Target: a response regulator from Pseudomonas, possibly one domain of it: MNDLFYPTVLVAEDDPALRALAAAALEDLGIQVRTAGSADEAYVLLKAERFSLLLTDVVMPGALDGWELSWLAHELDPAMALIVTSGYHDRLNDKLPPGAMFLPKPWTLDALYALVGGSEQASA
Starting binder, the first reference: MESIIEFLRKKLSKAELLKLIKIFIIIVDTYEERKKKYPGEEAKEIEKRFESNIDMFLELFDRRLERA

Co-folded model of the target and the binder:
């Protein structure tokens, strides 16, 4: 039995390659991963299931974007952790939900793992 | 060539290797579809994204090999 700080993660990412890579990387840690190809799909999953962490891209096409999704997720479950990713061309905003973690693109596996490896490793 | 295949089989199960191949195919397909959709515009960004995805794939591959 692995002790995971984030045992269940939702990955919201419209890029199929990055979505698959993120899921595989998290699954290597023993995390149970669900994926969504849009913020709309992710929001449906957030309302239907419980997750310990949402990893979402800020910019996604559709009725909702990742920015809106992050705030909706925080309102649904303030205890759920948030990692928000953005590219250097995206709008940079200071108005992330409280406690949200930021992962700038292009990100590495080491950077992702540092964020999800546990709160104590993040402080070191 | 047979030595390379034998090495990989010792390090990775068949299921792990197939999963990695599937991810690689998705990376290539995503790249080709974006090139078709945006043939002249955003070309630098498409190439940068592909390179980043390949780098990340190689990191994932290396981690799985080191585990064995």
């Amino acid at each position: 039995m692995n002790d995971l700080f984030y045992p269940t993660v939702l990955v919201a990412e419209d890029d199929p390659a990055l979505r698959a890579l993120a899921a595989a990387a998290l699954e290597d840690l023993g995390i149970q991963v669900r994926t969504a190809g849009s913020a709309d799909e992710a929001y449906v999953l957030l309302k239907a299931e419980r997750f310990s962490l949402l990893l979402t891209d800020v910019v996604m096409p559709g009725a909702l974007d990742g920015w809106e999704l992050s705030w909706l997720a925080h309102e649904l479950d303030p205890a759920m952790a948030l990692i928000v990713t953005s590219g250097y061309h995206d709008r940079l905003n200071d108005k992330l939900p409280p406690g949200a973690m930021f992962l700038p693109k292009p990100w590495t596996l080491d950077a992702l793992y540092a964020l999800v490896g546990g709160s104590e490793q993040a402080s070191a | 060539m047979e030595s390379i295949i034998e090495f990989l089989r010792k390090k990775l199960s068949k299921a792990e290797l197939l999963k990695l191949i599937k991810i690689f195919i998705i990376i290539v397909d995503t790249y080709e579809e974006r090139k078709k959709k945006y043939p002249g515009e955003e070309a630098k960004e498409i190439e940068k994204r592909f390179e980043s995805n390949i780098d990340m794939f190689l990191e994932l591959f290396d981690r799985r090999l080191e585990r064995a």

All the structures and binding effects described here come from calculation; nobody has measured them.

What happens when R49T/E59Q/R63F changes three positions on the binder's helix 3? Predicted affinity is lower, and the reference stays. The binder's Arg49 forms a salt bridge with the target's Asp15, but Thr49 makes no lasting contact. Gln59 still packs against target Leu109 and adds a side-chain hydrogen bond to its backbone. Phe63 leaves target Tyr113 for Asp28. The lost charge pairing at Asp15 probably matters, though the three substitutions can't be separated.

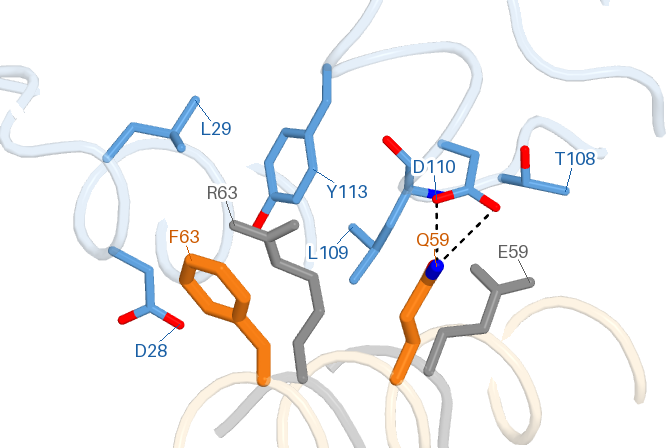
Close-up of R63F and E59Q near target Asp28, Leu109, Asp110 and Tyr113, with old side chains gray, new ones orange and target residues blue. In every panel, a dashed line is a polar contact in that particular model; the text counts only contacts that most of the models share.

And R34Q/E45G/R49A/L60I, with Arg34 on helix 2 and the rest on helix 3? Predicted affinity is far lower, so nothing is carried forward. In the reference, Arg34 and Arg49 both form salt bridges with target Asp15, Leu60 packs against Ala24, Ala25 and Leu109, and Glu45 has no steady contact. The new complex has no reliable modelled pose. Removing both positive partners of Asp15 is a likely cause.

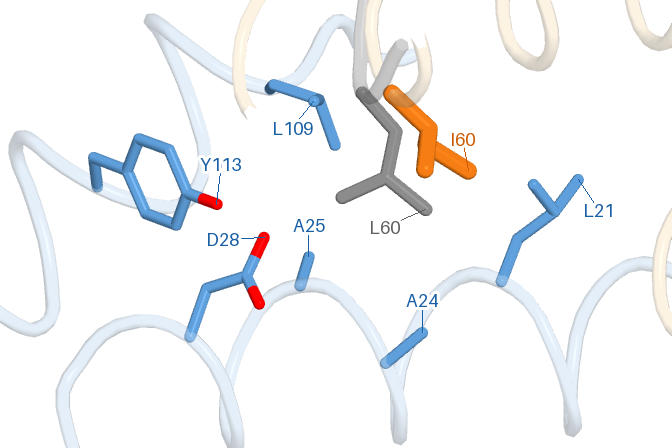
Close-up of L60I, laid onto the earlier design's pose, near target Ala24, Ala25 and Leu109.

Does S52L/N53L/L60N/R63Y, all on helix 3, suit the target? Predicted affinity is far lower, and the reference is unchanged. Before the round, Ser52 only grazes target Pro106, Asn53 packs against Leu21, Leu60 against Ala24, Ala25 and Leu109, and Arg63 against Tyr113. Afterwards the model can't place the binder dependably. Polar Asn60 is probably a poor match for that greasy pocket, but it isn't tested alone.

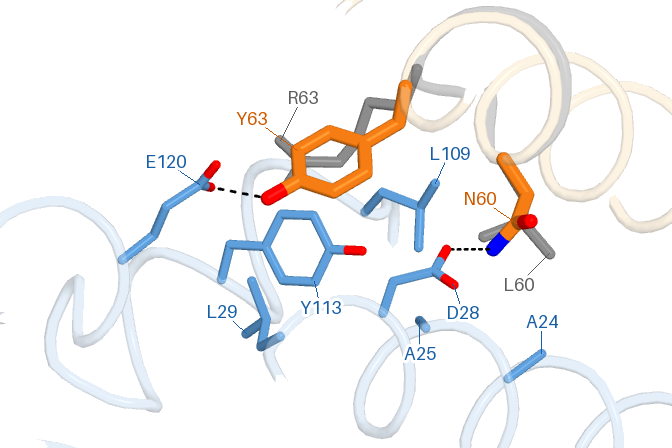
Close-up of L60N and R63Y near target Ala24, Ala25, Leu109 and Tyr113.

What does T30I/E45Y/R49E/R63L do, with position 30 on helix 2 and the others on helix 3? Predicted affinity is far lower; the reference holds. Ile30 packs against target Pro16 where Thr30 packed against Ala17. Position 45 has no steady contact either way. Leu63 keeps Tyr113 and adds Leu109, yet Glu49 loses the salt bridge to Asp15. A negative side chain facing a negative target residue is the likeliest problem.

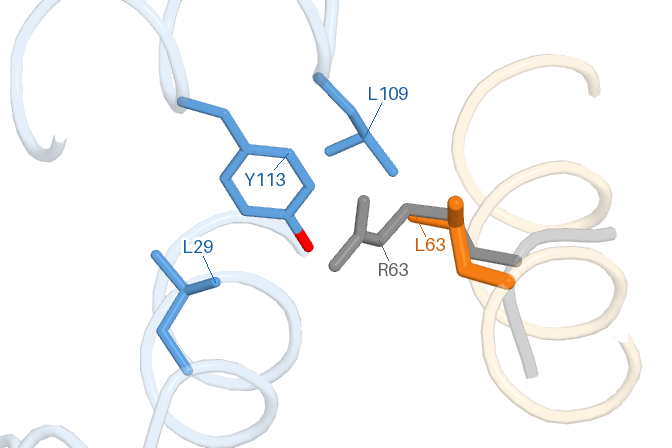
Close-up of R63L near target Leu29, Leu109 and Tyr113.

How does I23L/L60I/D62E/R64K fare, with position 23 on helix 2 and the rest on helix 3? Predicted affinity is higher, and all four substitutions enter the reference. Leu23 reaches target Ala20 as well as Leu21. Ile60 keeps Ala25 and Leu109 but gives up Ala24. Lys64 retains the salt bridge with Asp28, without the packing Arg64 had, and position 62 has no steady contact before or after. The wider apolar contact at 23 may help, but the round doesn't isolate it.

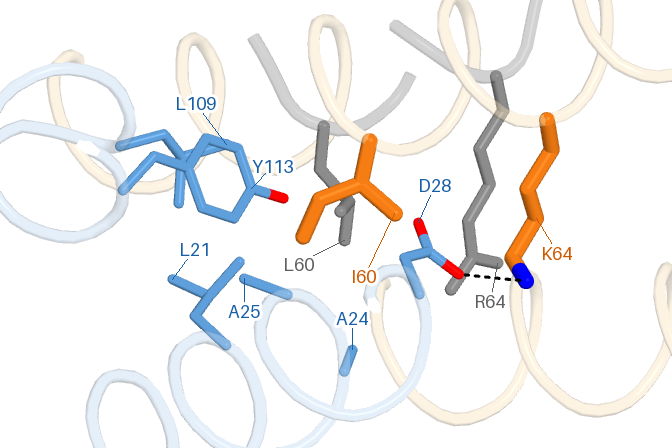
Close-up of L60I and R64K near target Ala24, Ala25, Asp28 and Leu109.

What follows from R34K on helix 2 with N53V/F57W/I60H on helix 3? Predicted affinity is far lower, and the reference stays. Lys34 preserves the salt bridge to target Asp15. Val53 only skims Ala17 and Leu21, where Asn53 packed against Leu21, and Trp57 touches Leu21 as lightly as Phe57 did. His60 trades Ala25 for Leu21 and Ala24 while keeping Leu109. Elsewhere, binder Ile27 gains Ala17, while Thr30 loses its hydrogen bond to Ala17's backbone. These modest shifts don't explain so large a drop.

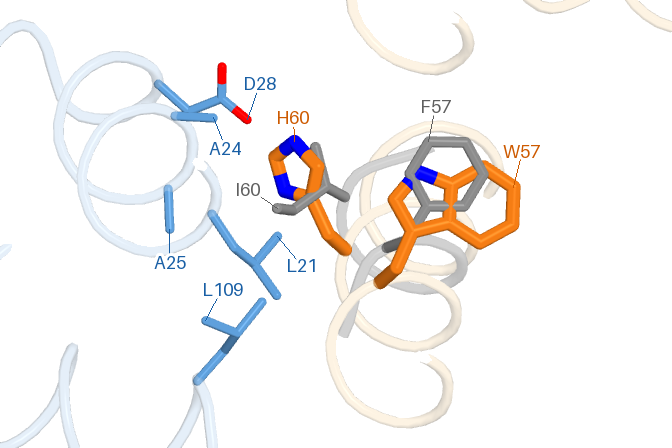
Close-up of I60H and F57W near target Leu21, Ala24, Ala25 and Leu109.

Can the binder take I27K on helix 2 with E59P/R63P/R67K on helix 3? Predicted affinity is far lower, so the reference is kept. There, Ile27 packs against target Leu21, and Glu59 against Leu109 despite lying near like-charged Asp110. Arg63 pairs with Asp110 and packs against Tyr113, while Arg67 pairs with Asp28. The model gives no trustworthy arrangement for the variant. Two prolines within a helix probably disrupt it, though Lys27 may also contribute.

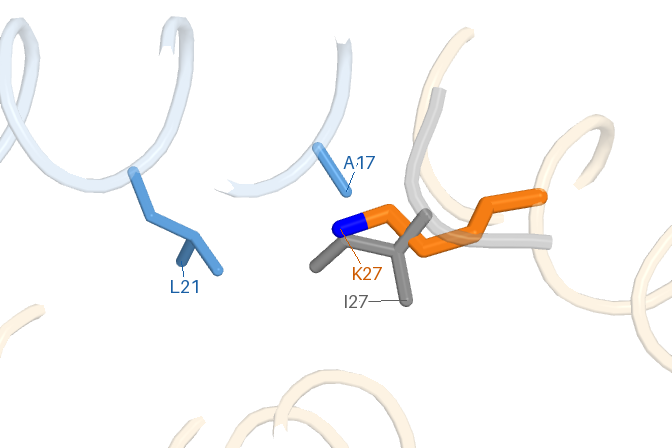
Close-up of I27K, laid onto the earlier design's pose, near target Ala17 and Leu21.

What about L23K on helix 2 together with M56V/R67D on helix 3? Predicted affinity is far lower, and none of it is adopted. Leu23 had packed against target Ala20 and Leu21, Met56 against Leu21, Trp107 and Leu109, and Arg67 had paired with Asp28. No dependable new contacts can be read. Asp67 would set negative against negative at Asp28, a plausible reason among three candidates.

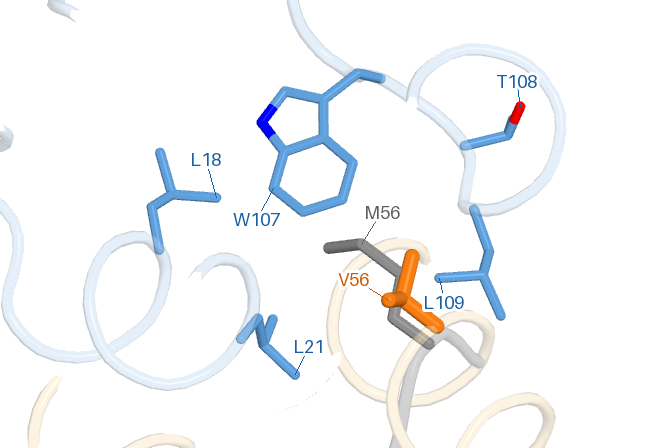
Close-up of M56V near target Leu21, Trp107 and Leu109.

Does L23E/I27Y/R34K, entirely on helix 2, do any better or worse? Predicted affinity is far lower; the reference survives. It has Leu23 against target Ala20 and Leu21, Ile27 against Leu21, and Arg34 paired with Asp15. The variant's placement is too uncertain to interpret. A charged Glu23 is likely unwelcome beside those apolar residues, but the other two substitutions could share the blame.

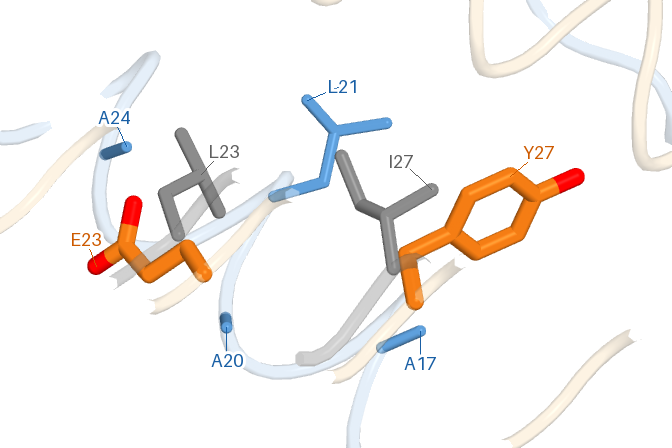
Close-up of I27Y and L23E near target Ala17, Ala20, Leu21 and Ala24.

What if F57N/E59W/K64G/R67E alters four places along helix 3? Predicted affinity is far lower, and the reference doesn't move. Phe57 had merely brushed target Leu21 and Glu59 had packed against Leu109, while Lys64 and Arg67 had both formed salt bridges with Asp28. The changed binder has no convincing modelled pose. Losing both positive partners of Asp28 probably hurts.

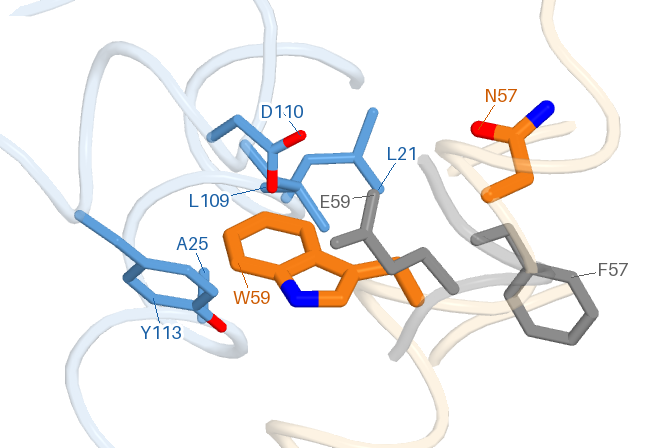
Close-up of E59W and F57N, laid onto the earlier design's pose, near target Leu21, Leu109 and Asp110.

How does R34S/K37R on helix 2 combine with R49T/M56I on helix 3? Predicted affinity is far lower, so the reference remains. Arg34 and Arg49 had both paired with target Asp15, Met56 had packed against Leu21, Trp107 and Leu109, and Lys37 had no steady contact. No new contact can be trusted. The likely weakness is again an Asp15 without its positive partners, and Ile56 can't be judged from this mixture.

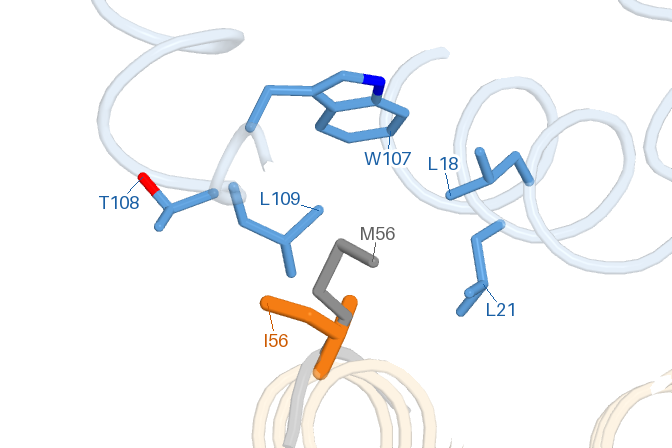
Close-up of M56I, laid onto the earlier design's pose, near target Leu21, Trp107 and Leu109.

Where does I27V on helix 2 with N53Q/M56I on helix 3 lead? Predicted affinity is higher, and all three substitutions join the reference. Val27 packs against target Ala17 as well as Leu21. Gln53 hydrogen-bonds to Asp15 and packs against Ala17, Leu18 and Leu21, where Asn53 had only Leu21. Ile56 keeps Leu21 and Trp107 but drops Leu109. Nearby, binder Leu23 gains Ala24, Glu59's side chain gains a hydrogen bond to Leu109's backbone, and Ile26 loses Pro16. Gln53's longer polar side chain may well contribute, though credit belongs to the set.

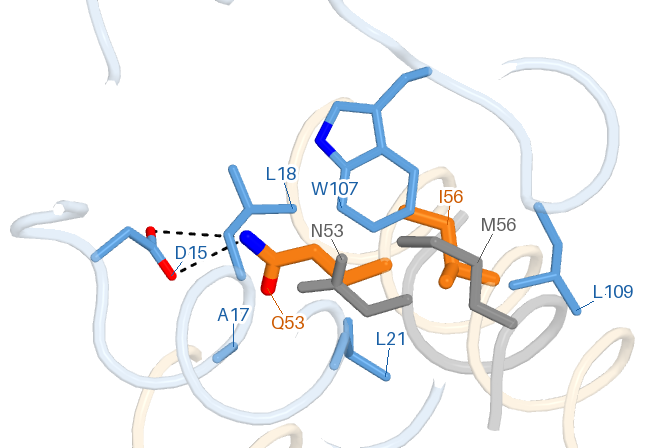
Close-up of M56I and N53Q near target Asp15, Leu21, Trp107 and Leu109.

Would Q53M/I56M/R63S/R67H serve helix 3 as well? Predicted affinity is far lower, and the reference stands. Met53 keeps the packing on target Ala17, Leu18 and Leu21 but loses the hydrogen bond to Asp15; Met56 adds Leu18. Ser63 hydrogen-bonds to Asp28, forfeiting Leu109, Tyr113 and the salt bridge to Asp110. His67 scarcely meets Asp28, whose backbone Arg67 had hydrogen-bonded. Binder Val27, Thr30 and Glu59 also lose contacts. The loss of polar and charged pairing is a reasonable, unisolated explanation.

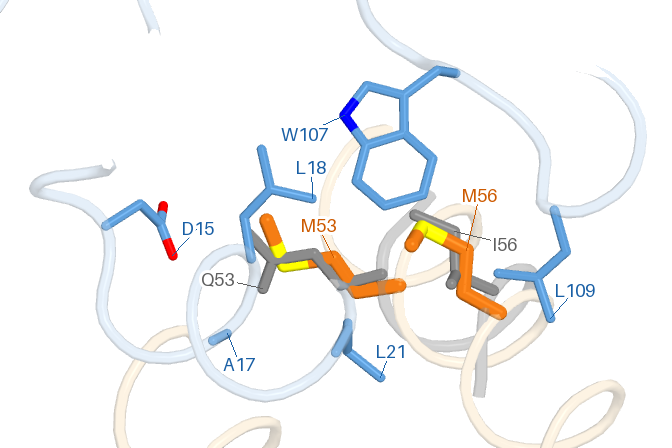
Close-up of Q53M and I56M near target Asp15, Leu18, Leu21 and Trp107.

What does I26L/V27F on helix 2 bring, alongside R49N/Q53V on helix 3? Predicted affinity is far lower, with no change to the reference. Leu26 packs against target Pro16 instead of Ala20, and Phe27 keeps Ala17 and Leu21. Asn49 replaces a salt bridge to Asp15 with a hydrogen bond, while Val53 keeps its packing but loses its own bond there. Binder Leu23 loses Leu21 and Ala24, and Thr30 its hydrogen bond to Ala17's backbone. Weaker polar pairing at Asp15 may be part of the cause.

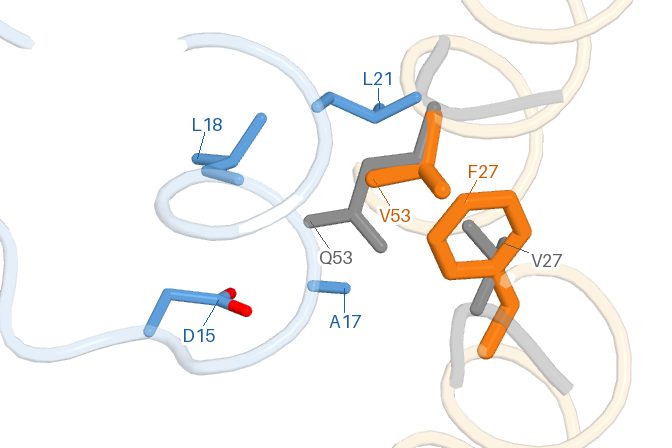
Close-up of Q53V and V27F near target Asp15, Ala17, Leu18 and Leu21.

Is helix 3 able to absorb Q53V/F57A/E59R/R63Y? Predicted affinity is far lower, and the reference persists. It has Gln53 bonded to target Asp15, Glu59 bonded to Leu109's backbone, and Arg63 paired with Asp110 while packing against Leu109 and Tyr113; Phe57 only grazes Leu21. The variant yields no pose worth reading. Val53 and Tyr63 both lack the groups used for those polar pairings, a likely handicap.

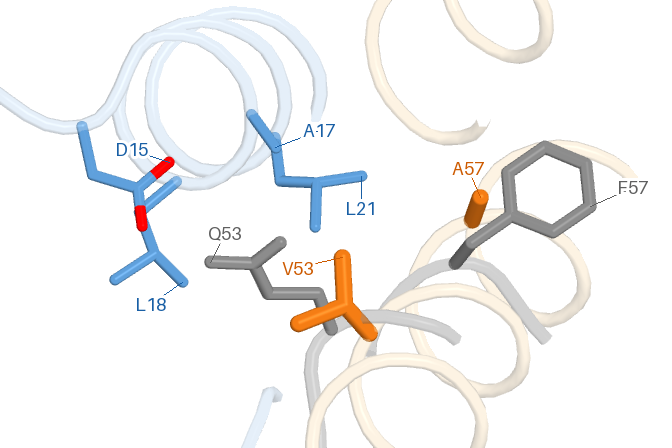
Close-up of Q53V and F57A near target Asp15, Ala17, Leu18 and Leu21.

Finally, what of M1S in the leading loop, R34S on helix 2 and R63F on helix 3? Predicted affinity is about the same, so the reference is retained. Positions 1 and 34 have no steady target contact before or after. Phe63 gives up Leu109 and the salt bridge to target Asp110, but packs against Asp28 and Leu29 while keeping Tyr113; binder Lys64 also packs against Asp28. New aromatic packing may offset the lost charge pair.

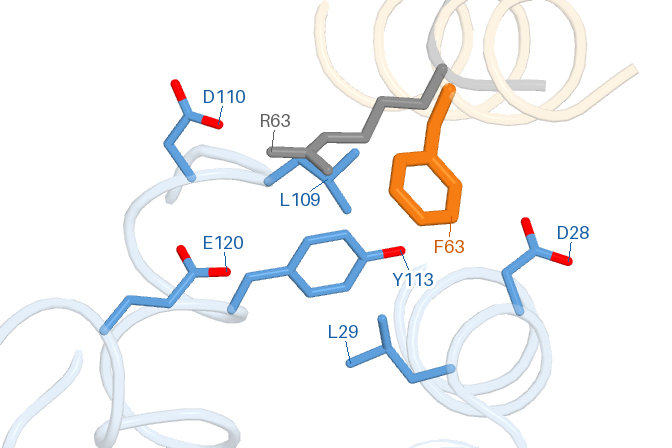
Close-up of R63F near target Asp28, Leu29, Leu109, Asp110 and Tyr113.

Which design is best overall? It is the start plus I23L/L60I/D62E/R64K and I27V/N53Q/M56I, with higher predicted affinity than the start: MESIIEFLRKKLSKAELLKLIKLFIIVVDTYEERKKKYPGEEAKEIEKRFESQIDIFLEIFERKLERA

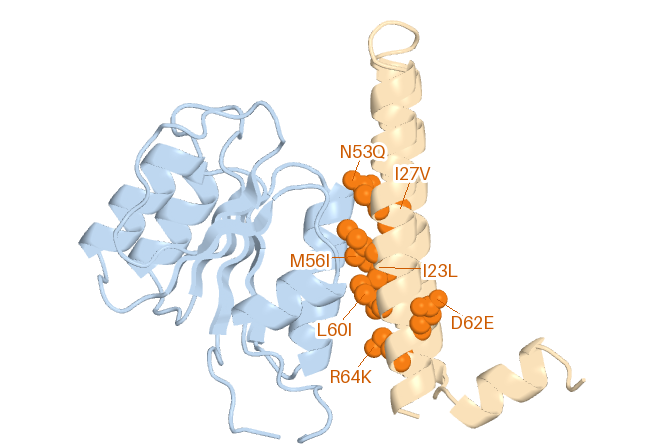
The whole final complex, with the target pale blue, the binder pale orange and the side chains that differ from the start shown as orange spheres.

What, then, does this target want from a binder? The predictions favor an apolar stripe on helix 2, with Leu23, Ile26 and Val27 against target Ala17, Ala20, Leu21 and Ala24. Charged residues at 23 or 27 appear only in rounds that fare far worse. On helix 3, Ile56 and Ile60 suit Leu21, Ala25, Trp107 and Leu109, although each isoleucine also appears in a losing mixture. Polar replacements at 60 do badly in company.

Around that stripe, the predictions favor matching the target's acids. Arg49 should stay positive for Asp15, and Gln53 combines a hydrogen bond there with packing; Leu, Val and Met at 53 all sit in losing sets. Lys64 and Arg67 suit Asp28, and Lys19 pairs with Glu27. Arg63 can reach Asp110, but Phe63 is tolerated in one setting, so that charge looks helpful rather than essential. Arg34 also looks dispensable in the final design, where it has no steady contact. It seems wise to avoid acids facing Asp15 or Asp28, and prolines within helix 3. Because substitutions were always tested in groups, these are leanings to test one at a time, not rules.